Changes to a minibinder against a Desulfonatronospira anti-sigma-factor antagonist

The target is an anti-sigma-factor antagonist from Desulfonatronospira, possibly one domain of the protein.

Target sequence: MNNSMQQNDIQILKLTGDCSVQNATEVLQLFSQALETAQSLALDLSEVEKSDISLMQIICAAHQSFAAREKCIRLSGLPSEPVMETWKSGGFGQVCLFGREECLFKEVGVNG

Starting binder, 93 residues: GLDDLEKILKKIEENVGDLTKKEFKKFAIKLFRDILYFSFENKVPASKKELEELEDNFEKINKESDKDKRKELFMELVKAVKKFIKKIKKKLN

Predicted starting complex, target first:
């Protein structure tokens, strides 16, 4: 009874293109929907072409909301270069922590 | 909850004259993130205008080299966060 249910429990959210403040309400809506439907979310940021601080803030806030509901969210792989540049230039390694082990961007923000 | 955020805002306002440049950035990030968290938790979506205001406030604070101007810009951010808290509280009532 433990088989295919794990794959049905994991939802993928892939963000593409312009995920800056210009489209932040759409990004917020995607996370709001995922919070309602997913127990585990795999967040794919590999094809984000444009990013700013609003995207980082949305992701960190969503992470906090998943944790509050005892739900899991993780990055599915390496973010795109624009996302990594936003993370590093914004200094998020110092402030986006729910405990060191739970920060989604811990590995990408360390090389400063 | 929201009461905790209001306590944090009060502490920041009481100490704004003593904040370093690093502390202004740290608190700006925290306030922006916290308001979005409470937006998710209370299902009160931030509007495009509100998000653009928060982003603009952060960028201005991050670029500003003058301490007194950074203080003024930061207080504008605090004002925007307080307005959003009132919006959330209005929906909860």
């Amino acid at each position: 009874m433990n088989n295919s249910m794990q794959q049905n429990d994991i939802q993928i959210l892939k963000l593409t293109g312009d995920c800056s403040v210009q489209n932040a309400t759409e990004v917020l809506q995607l996370f709001s929907q995922a919070l309602e439907t997913a127990q585990s979310l795999a967040l794919d940021l590999s094809e984000v072409e444009k990013s700013d601080i609003s995207l980082m803030q949305i992701i960190c806030a969503a992470h906090q909301s998943f944790a509050a509901r005892e739900k899991c969210i993780r990055l599915s792989g390496l973010p795109s270069e624009p996302v990594m540049e936003t993370w590093k230039s914004g200094g998020f390694g110092q402030v986006c922590l729910f405990g060191r082990e739970e920060c989604l961007f811990k590995e990408v923000g360390v090389n400063g | 909850g929201l009461d905790d955020l209001e306590k944090i805002l009060k502490k920041i306002e009481e100490n704004v004259g003593d904040l370093t440049k690093k502390e202004f950035k740290k608190f700006a990030i925290k306030l922006f993130r916290d308001i979005l968290y409470f937006s998710f938790e209370n299902k009160v979506p931030a509007s495009k205008k509100e998000l653009e205001e928060l982003e603009d406030n952060f960028e201005k604070i991050n670029k500003e080299s003058d301490k007194d101007k950074r203080k003024e810009l930061f207080m504008e951010l605090v004002k925007a966060v307080k307005k959003f808290i009132k919006k959330i509280k209005k929906k909860l009532n």

The site is mostly helical, centred on the target's stretch from Ile53 to Arg69. Target Leu28, Phe31 and Leu35 form an adjoining hydrophobic surface, while loops contribute Val21, Asp52 and Val95. The binder meets it with its second and third helices, and every change below is in the binder. All structures and binding effects here are computed estimates, still to be confirmed by experiment. The baseline is the best design so far, initially the starting sequence.

1. The sequence containing Asn62Gln is predicted to bind about as tightly as the baseline. Asn62, on helix 3, has no steady partner, and the longer glutamine only grazes target Ser89. The change is not kept.

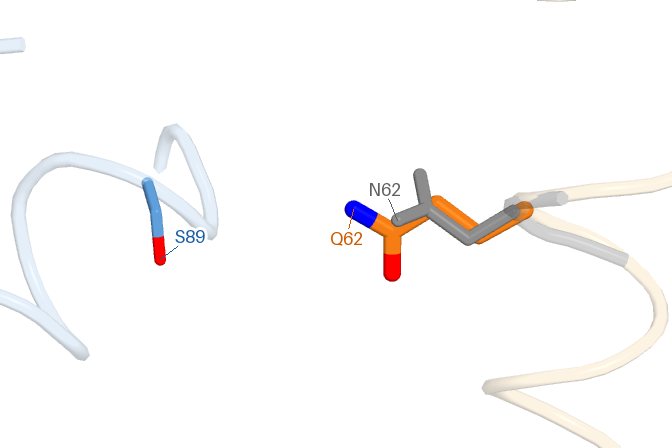
Asn62Gln beside target Ser89, with the old side chain gray, the new one orange and target residues blue, as in all the close-ups. The close-ups each come from a single predicted structure, whose polar contacts are dashed; a bond that most other predictions lack is treated as absent in the text.

2. Introduced into this binder, Ile29Arg + Glu50Asp is a predicted setback. On helix 2, Arg29 keeps the backbone hydrogen bond to target Gln57 and the packing against Phe92, but trades Val95 for a bond to the Gly90 backbone. Neither acid at position 50 makes steady contact. This variant alone cannot assign the cost.

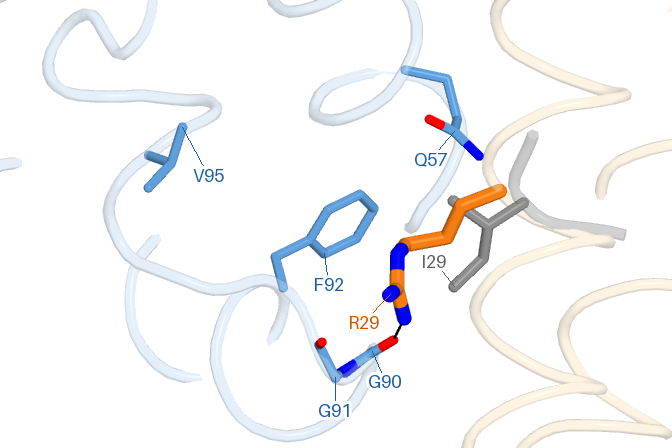
Ile29Arg with target Gln57, Gly90, Phe92 and Val95.

3. The Phe32Arg + Asp34Leu form performs far worse than the baseline in the prediction. Phe32 had rested against target Ser54 and Gln57, while Asp34 only brushed Gln64. The variant cannot be placed reliably on the target, so its contacts are unknown. Putting a charge where the ring packed is a plausible cause, though not isolated.

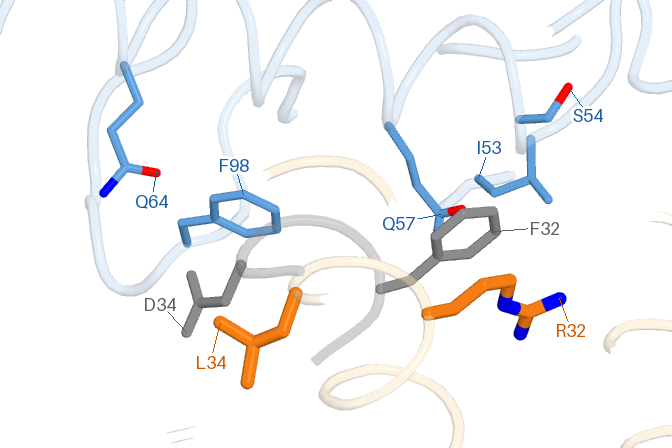
Phe32Arg + Asp34Leu with target Ser54, Gln57 and Gln64.

4. With Ile29Arg alone, predicted affinity is maintained. Arginine again gives up target Val95, and now bonds to the backbones of Gly90 and Gly91, perhaps a fair exchange. That points to Glu50Asp, or the combination, in variant 2, although the contacts don't explain why. The baseline stands.

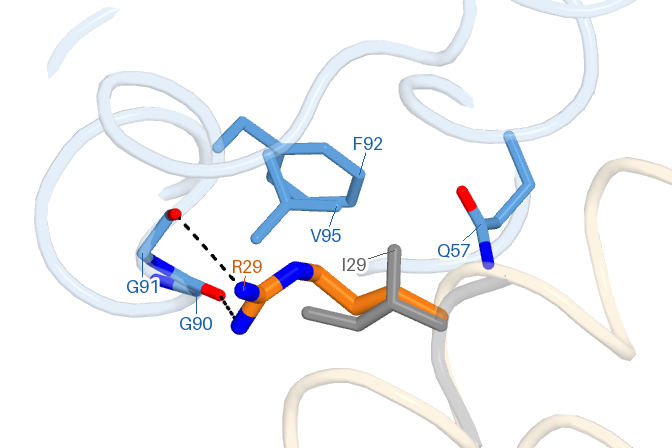
Ile29Arg with target Gly90, Gly91, Phe92 and Val95.

5. The Glu55Thr change seems to help predicted binding greatly. Glu55, on helix 3, hydrogen-bonded to the backbone of target Ser54, but held its negative charge close to Asp52. Threonine gives up both while still packing against Val21 and Ile53. Relief of the repulsion probably outweighs the lost bond, and a compact, neutral side chain suits those hydrophobic neighbours. This becomes the baseline.

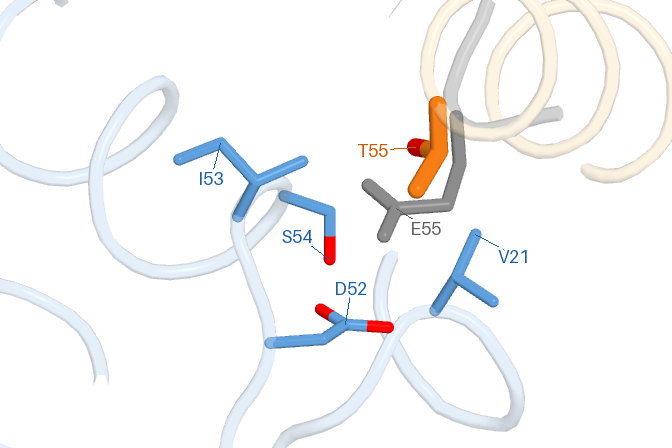
Glu55Thr with target Val21, Asp52, Ile53 and Ser54.

6. With Phe32Leu + Leu51Val, the computed verdict is a large impairment. Leu32 keeps target Gln57 but loses Ile53, which the ring reaches in this baseline. Val51, on helix 3, keeps Ala24 and picks up Val21, but loses Thr25 and Leu28. Both side chains shrink, so poorer filling of the interface is a reasonable reading, with either or both responsible.

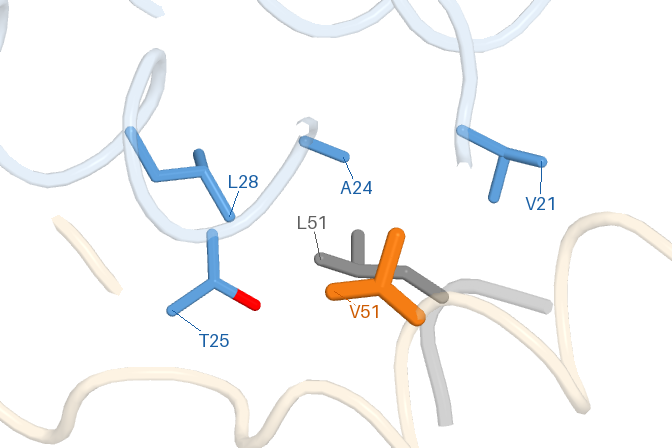
Leu51Val with target Val21, Ala24, Thr25 and Leu28.

7. The sequence containing Asn62Gln, now alongside Thr55, is predicted to bind with essentially unchanged tightness. Where asparagine grazed target Ser89, glutamine hydrogen-bonds to the Gly90 backbone. A bond at the rim may be worth little more than the water it displaces. Asn62 stays.

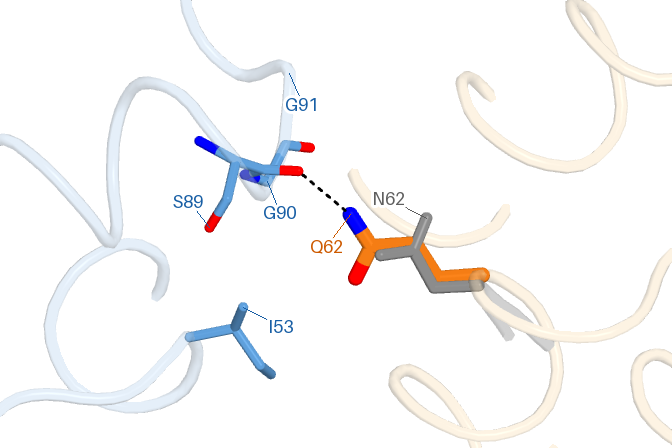
Asn62Gln with target Ser89 and Gly90.

8. In this binder, Lys30Ile is a neutral change for modelled binding. Lys30, on helix 2, lies against target Leu97, whereas the shorter isoleucine finds no steady partner. That contact appears dispensable, and the baseline is unchanged.

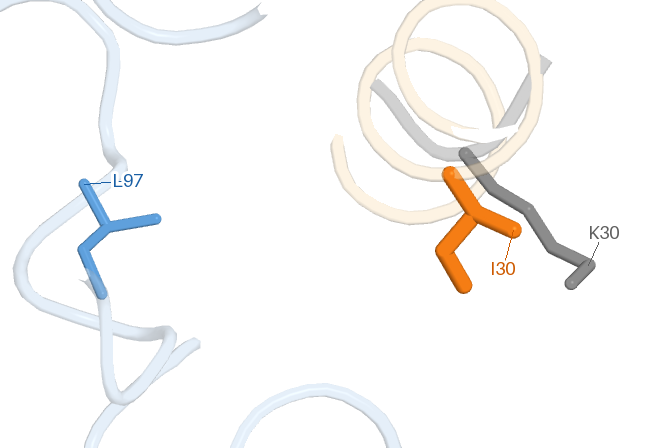
Lys30Ile with target Leu97.

9. The Lys30Leu + Glu52Gln form is predicted to perform on a par with the baseline. Leucine also loses target Leu97, while binder Gln52 packs against target Val21 just as glutamate did, so the charge seems unimportant to that contact. Neither change is kept.

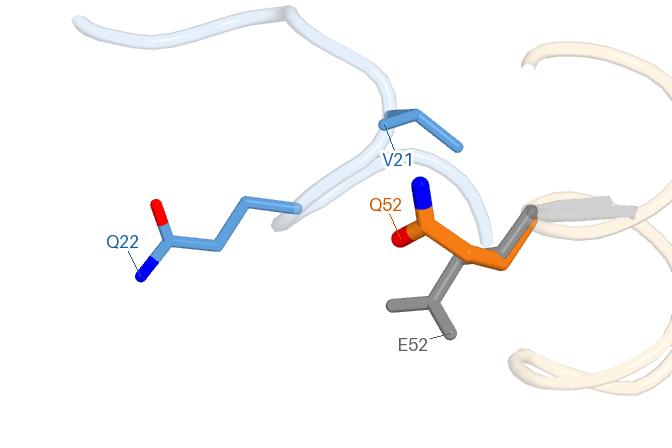
Glu52Gln with target Val21 and Gln22.

10. Following Glu41Gln + Phe58Gln, predicted affinity increases. On helix 2, Glu41 had a salt bridge to target Arg69 and a hydrogen bond to Ser65; glutamine makes only a hydrogen bond to Arg69. On helix 3, Gln58 preserves the packing against target Ile53 and adds a hydrogen bond to Gln57. Binder Arg33 and Phe40 also gain backbone hydrogen bonds to target Gln57 and Arg69, respectively. A better polar fit may explain the gain, but neither change can take sole credit. Both enter the baseline.

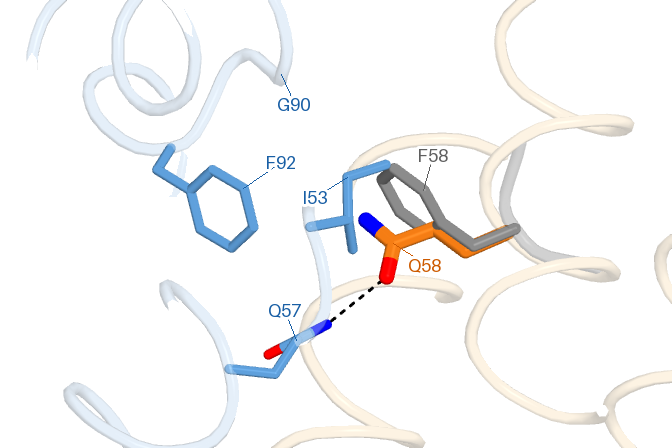
Phe58Gln with target Ile53 and Gln57.

11. The Ile29Val + Leu51Asp pair seems to hurt predicted binding badly. Ile29 had packed against target Phe92 and Val95, and Leu51 against Ala24 and Thr25; no dependable binding arrangement emerges for the variant. Burying aspartate in place of leucine would be costly, though the shorter valine may contribute too.

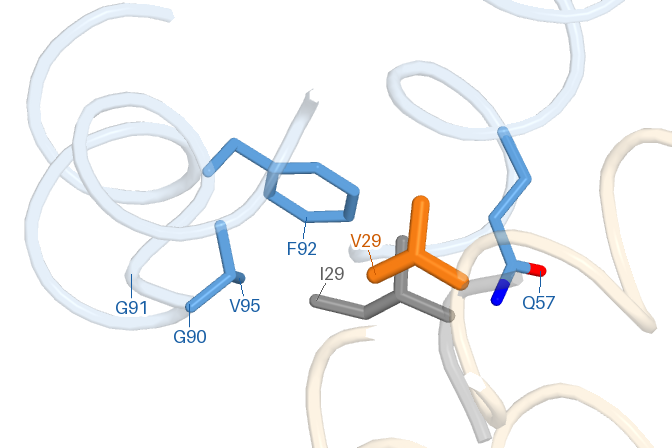
Ile29Val with target Gln57, Phe92 and Val95.

12. If Lys22Glu + Glu52Met is introduced, the computed verdict is no real change. Binder position 22 has no steady contact with either charge, and Met52 simply takes over the packing against target Val21. Binder Lys48 gains a bond to the target Gln22 backbone without evident benefit. The baseline stays.

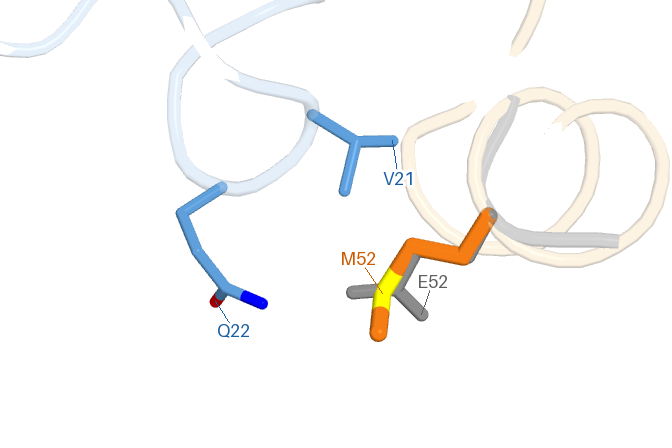
Glu52Met with target Val21 and Gln22.

13. The sequence containing Arg33Met + Thr55Met is predicted to bind far more loosely. Met33 packs against target Gln57, Cys60, Phe92 and Val95, but loses Ala61 and the backbone bond to Gln57. Met55 adds target Asp52 and Ile53 to the Val21 and Ser54 that threonine touches here, while binder Gln41 loses its bond to target Arg69. The extra packing may come at the price of shifting the helices, though the two changes cannot be separated.

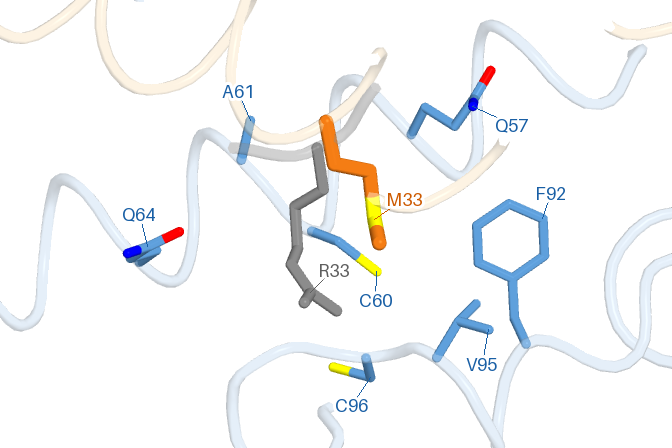
Arg33Met with target Gln57, Cys60, Ala61, Phe92 and Val95.

14. Introduced together, Lys22Arg + Glu59Ser is predicted to be neutral. Binder position 22 still has no steady partner. On helix 3, Ser59 removes a negative charge near target Asp52 but nearly loses Ile53. The effects may cancel, or this repulsion may matter less than the one at position 55. Neither is kept.

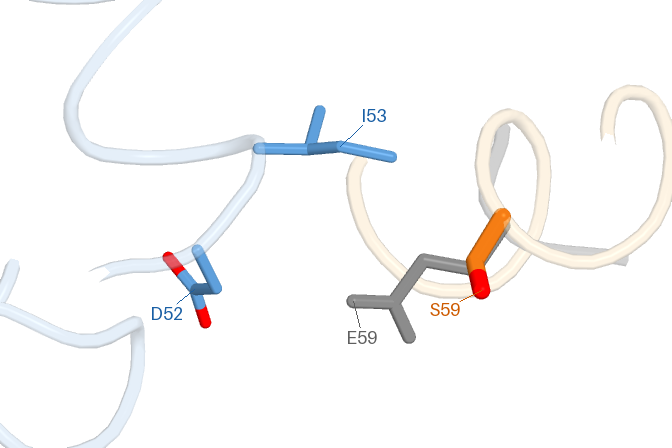
Glu59Ser with target Asp52 and Ile53.

15. The Arg33Lys form performs level with the baseline in the model. Lysine retains the backbone bond to target Gln57 and the packing against Cys60 and Ala61, and adds a hydrogen bond to Gln64. A long aliphatic stem with a basic tip seems to serve in either form. Arg33 stays.

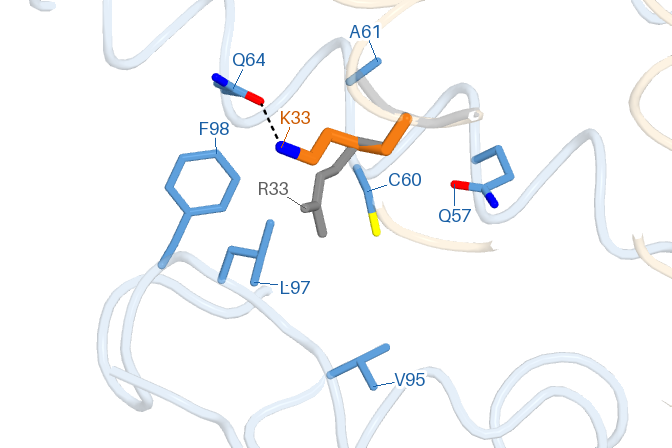
Arg33Lys with target Gln57, Cys60, Ala61 and Gln64.

16. Following Phe32Glu + Tyr37Phe, predicted affinity decreases. Glu32 still lies against target Gln57, and Phe37 retains the tyrosine's partners, Gln64, Ser65 and Ala68, so the contacts don't explain the drop. Partial burial of the acid or loss of the hydroxyl could be responsible.

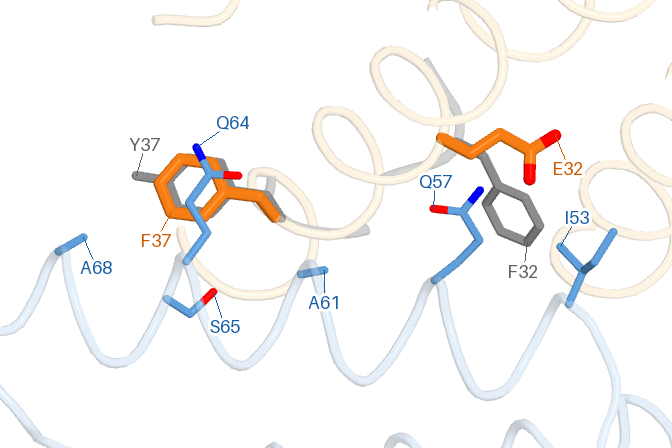
Phe32Glu + Tyr37Phe with target Gln57, Gln64, Ser65 and Ala68.

17. The Phe32Tyr change seems to do nothing to predicted binding. Both rings pack against target Gln57, and the hydroxyl finds no new partner. This fits a preference for an aromatic side chain, although the other replacements here all came with a second change. Phe32 stays.

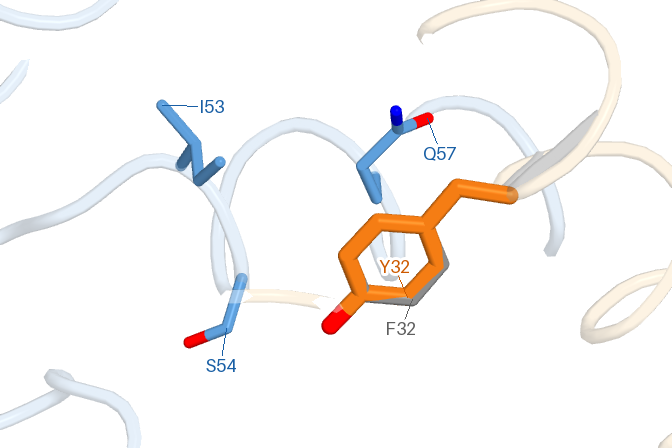
Phe32Tyr with target Ile53, Ser54 and Gln57.

18. With Lys48Ser + Glu59Arg, the computed verdict is unchanged binding. Ser48 gives up the packing against target Gln22 and just brushes Thr25. Arg59 loses the packing against Ile53 and only skims Asp52, forming no salt bridge, which may be why reversing the charge brings no gain. The baseline holds.

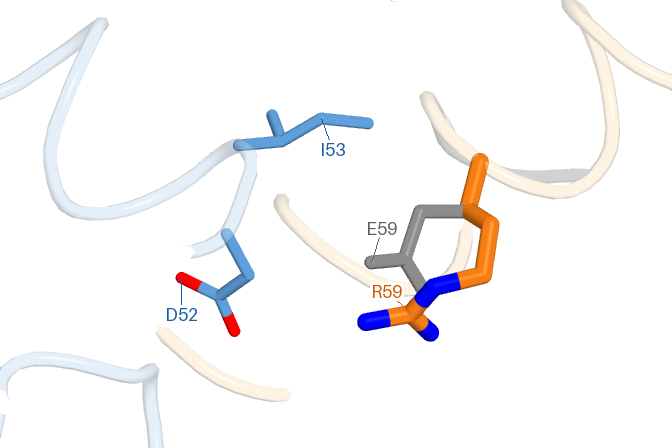
Glu59Arg with target Asp52 and Ile53.

19. The sequence containing Leu36Lys + Thr55Phe is predicted to bind much more loosely. Leu36 had sat against target Gln57 and Ile58, and Thr55 against Val21 and Ser54; the variant has no reliable placement. A buried lysine or an oversized ring could each disrupt this central region.

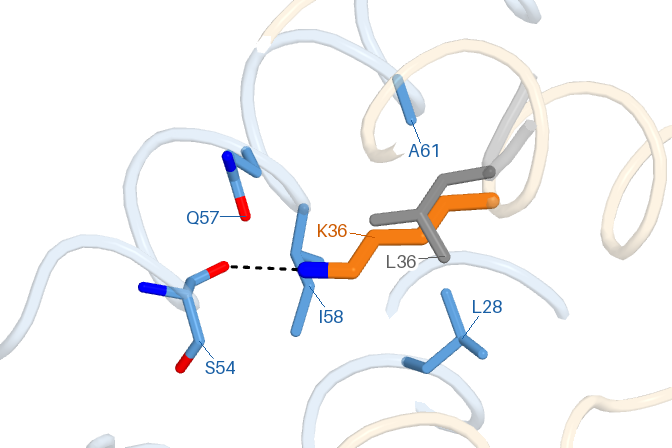
Leu36Lys with target Leu28, Gln57, Ile58 and Ala61.

The best design overall is variant 10, carrying Glu41Gln + Glu55Thr + Phe58Gln. It has a confidently modelled interface and is predicted to bind far better than the start.

Final sequence: GLDDLEKILKKIEENVGDLTKKEFKKFAIKLFRDILYFSFQNKVPASKKELEELTDNQEKINKESDKDKRKELFMELVKAVKKFIKKIKKKLN

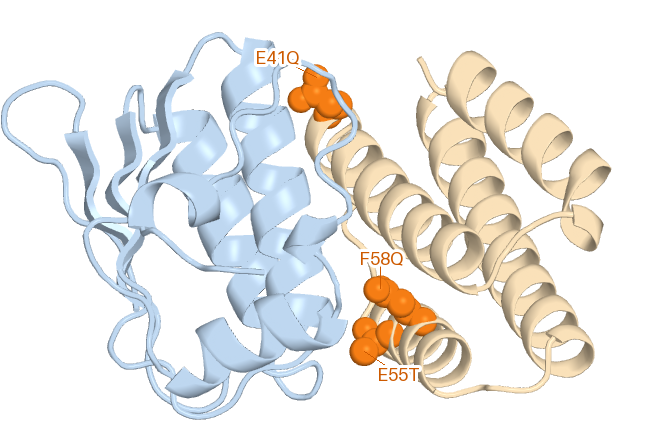
The final complex, with the target pale blue, the binder pale orange and the side chains that differ from the start as orange spheres.

For this target, the predictions favor a hydrophobic face on helix 2. Binder Phe40, never varied, nestles among target Leu28, Phe31, Leu35, Ala61 and Ala62, with Leu36 against Ile58 and Tyr37 against Gln64, Ser65 and Ala68. Around target Gln57, they favor an aromatic ring at binder position 32 and arginine or lysine at 33, while 29 accepts isoleucine or arginine.

On helix 3, the clearest preference is for compact, neutral threonine at 55, near target Val21 and Asp52, with leucine retained at 51. Glutamines at binder positions 41 and 58 are favored as a pair, bonding to target Arg69 and Gln57. Binder positions 22, 30, 48, 52, 59 and 62 tolerate the changes tried.

The predictions argue against an acid at 55. Less certainly, because these changes came in pairs, they also disfavor bulk at 55, smaller side chains at 32 and 51, and charges at 32, 36 and 51.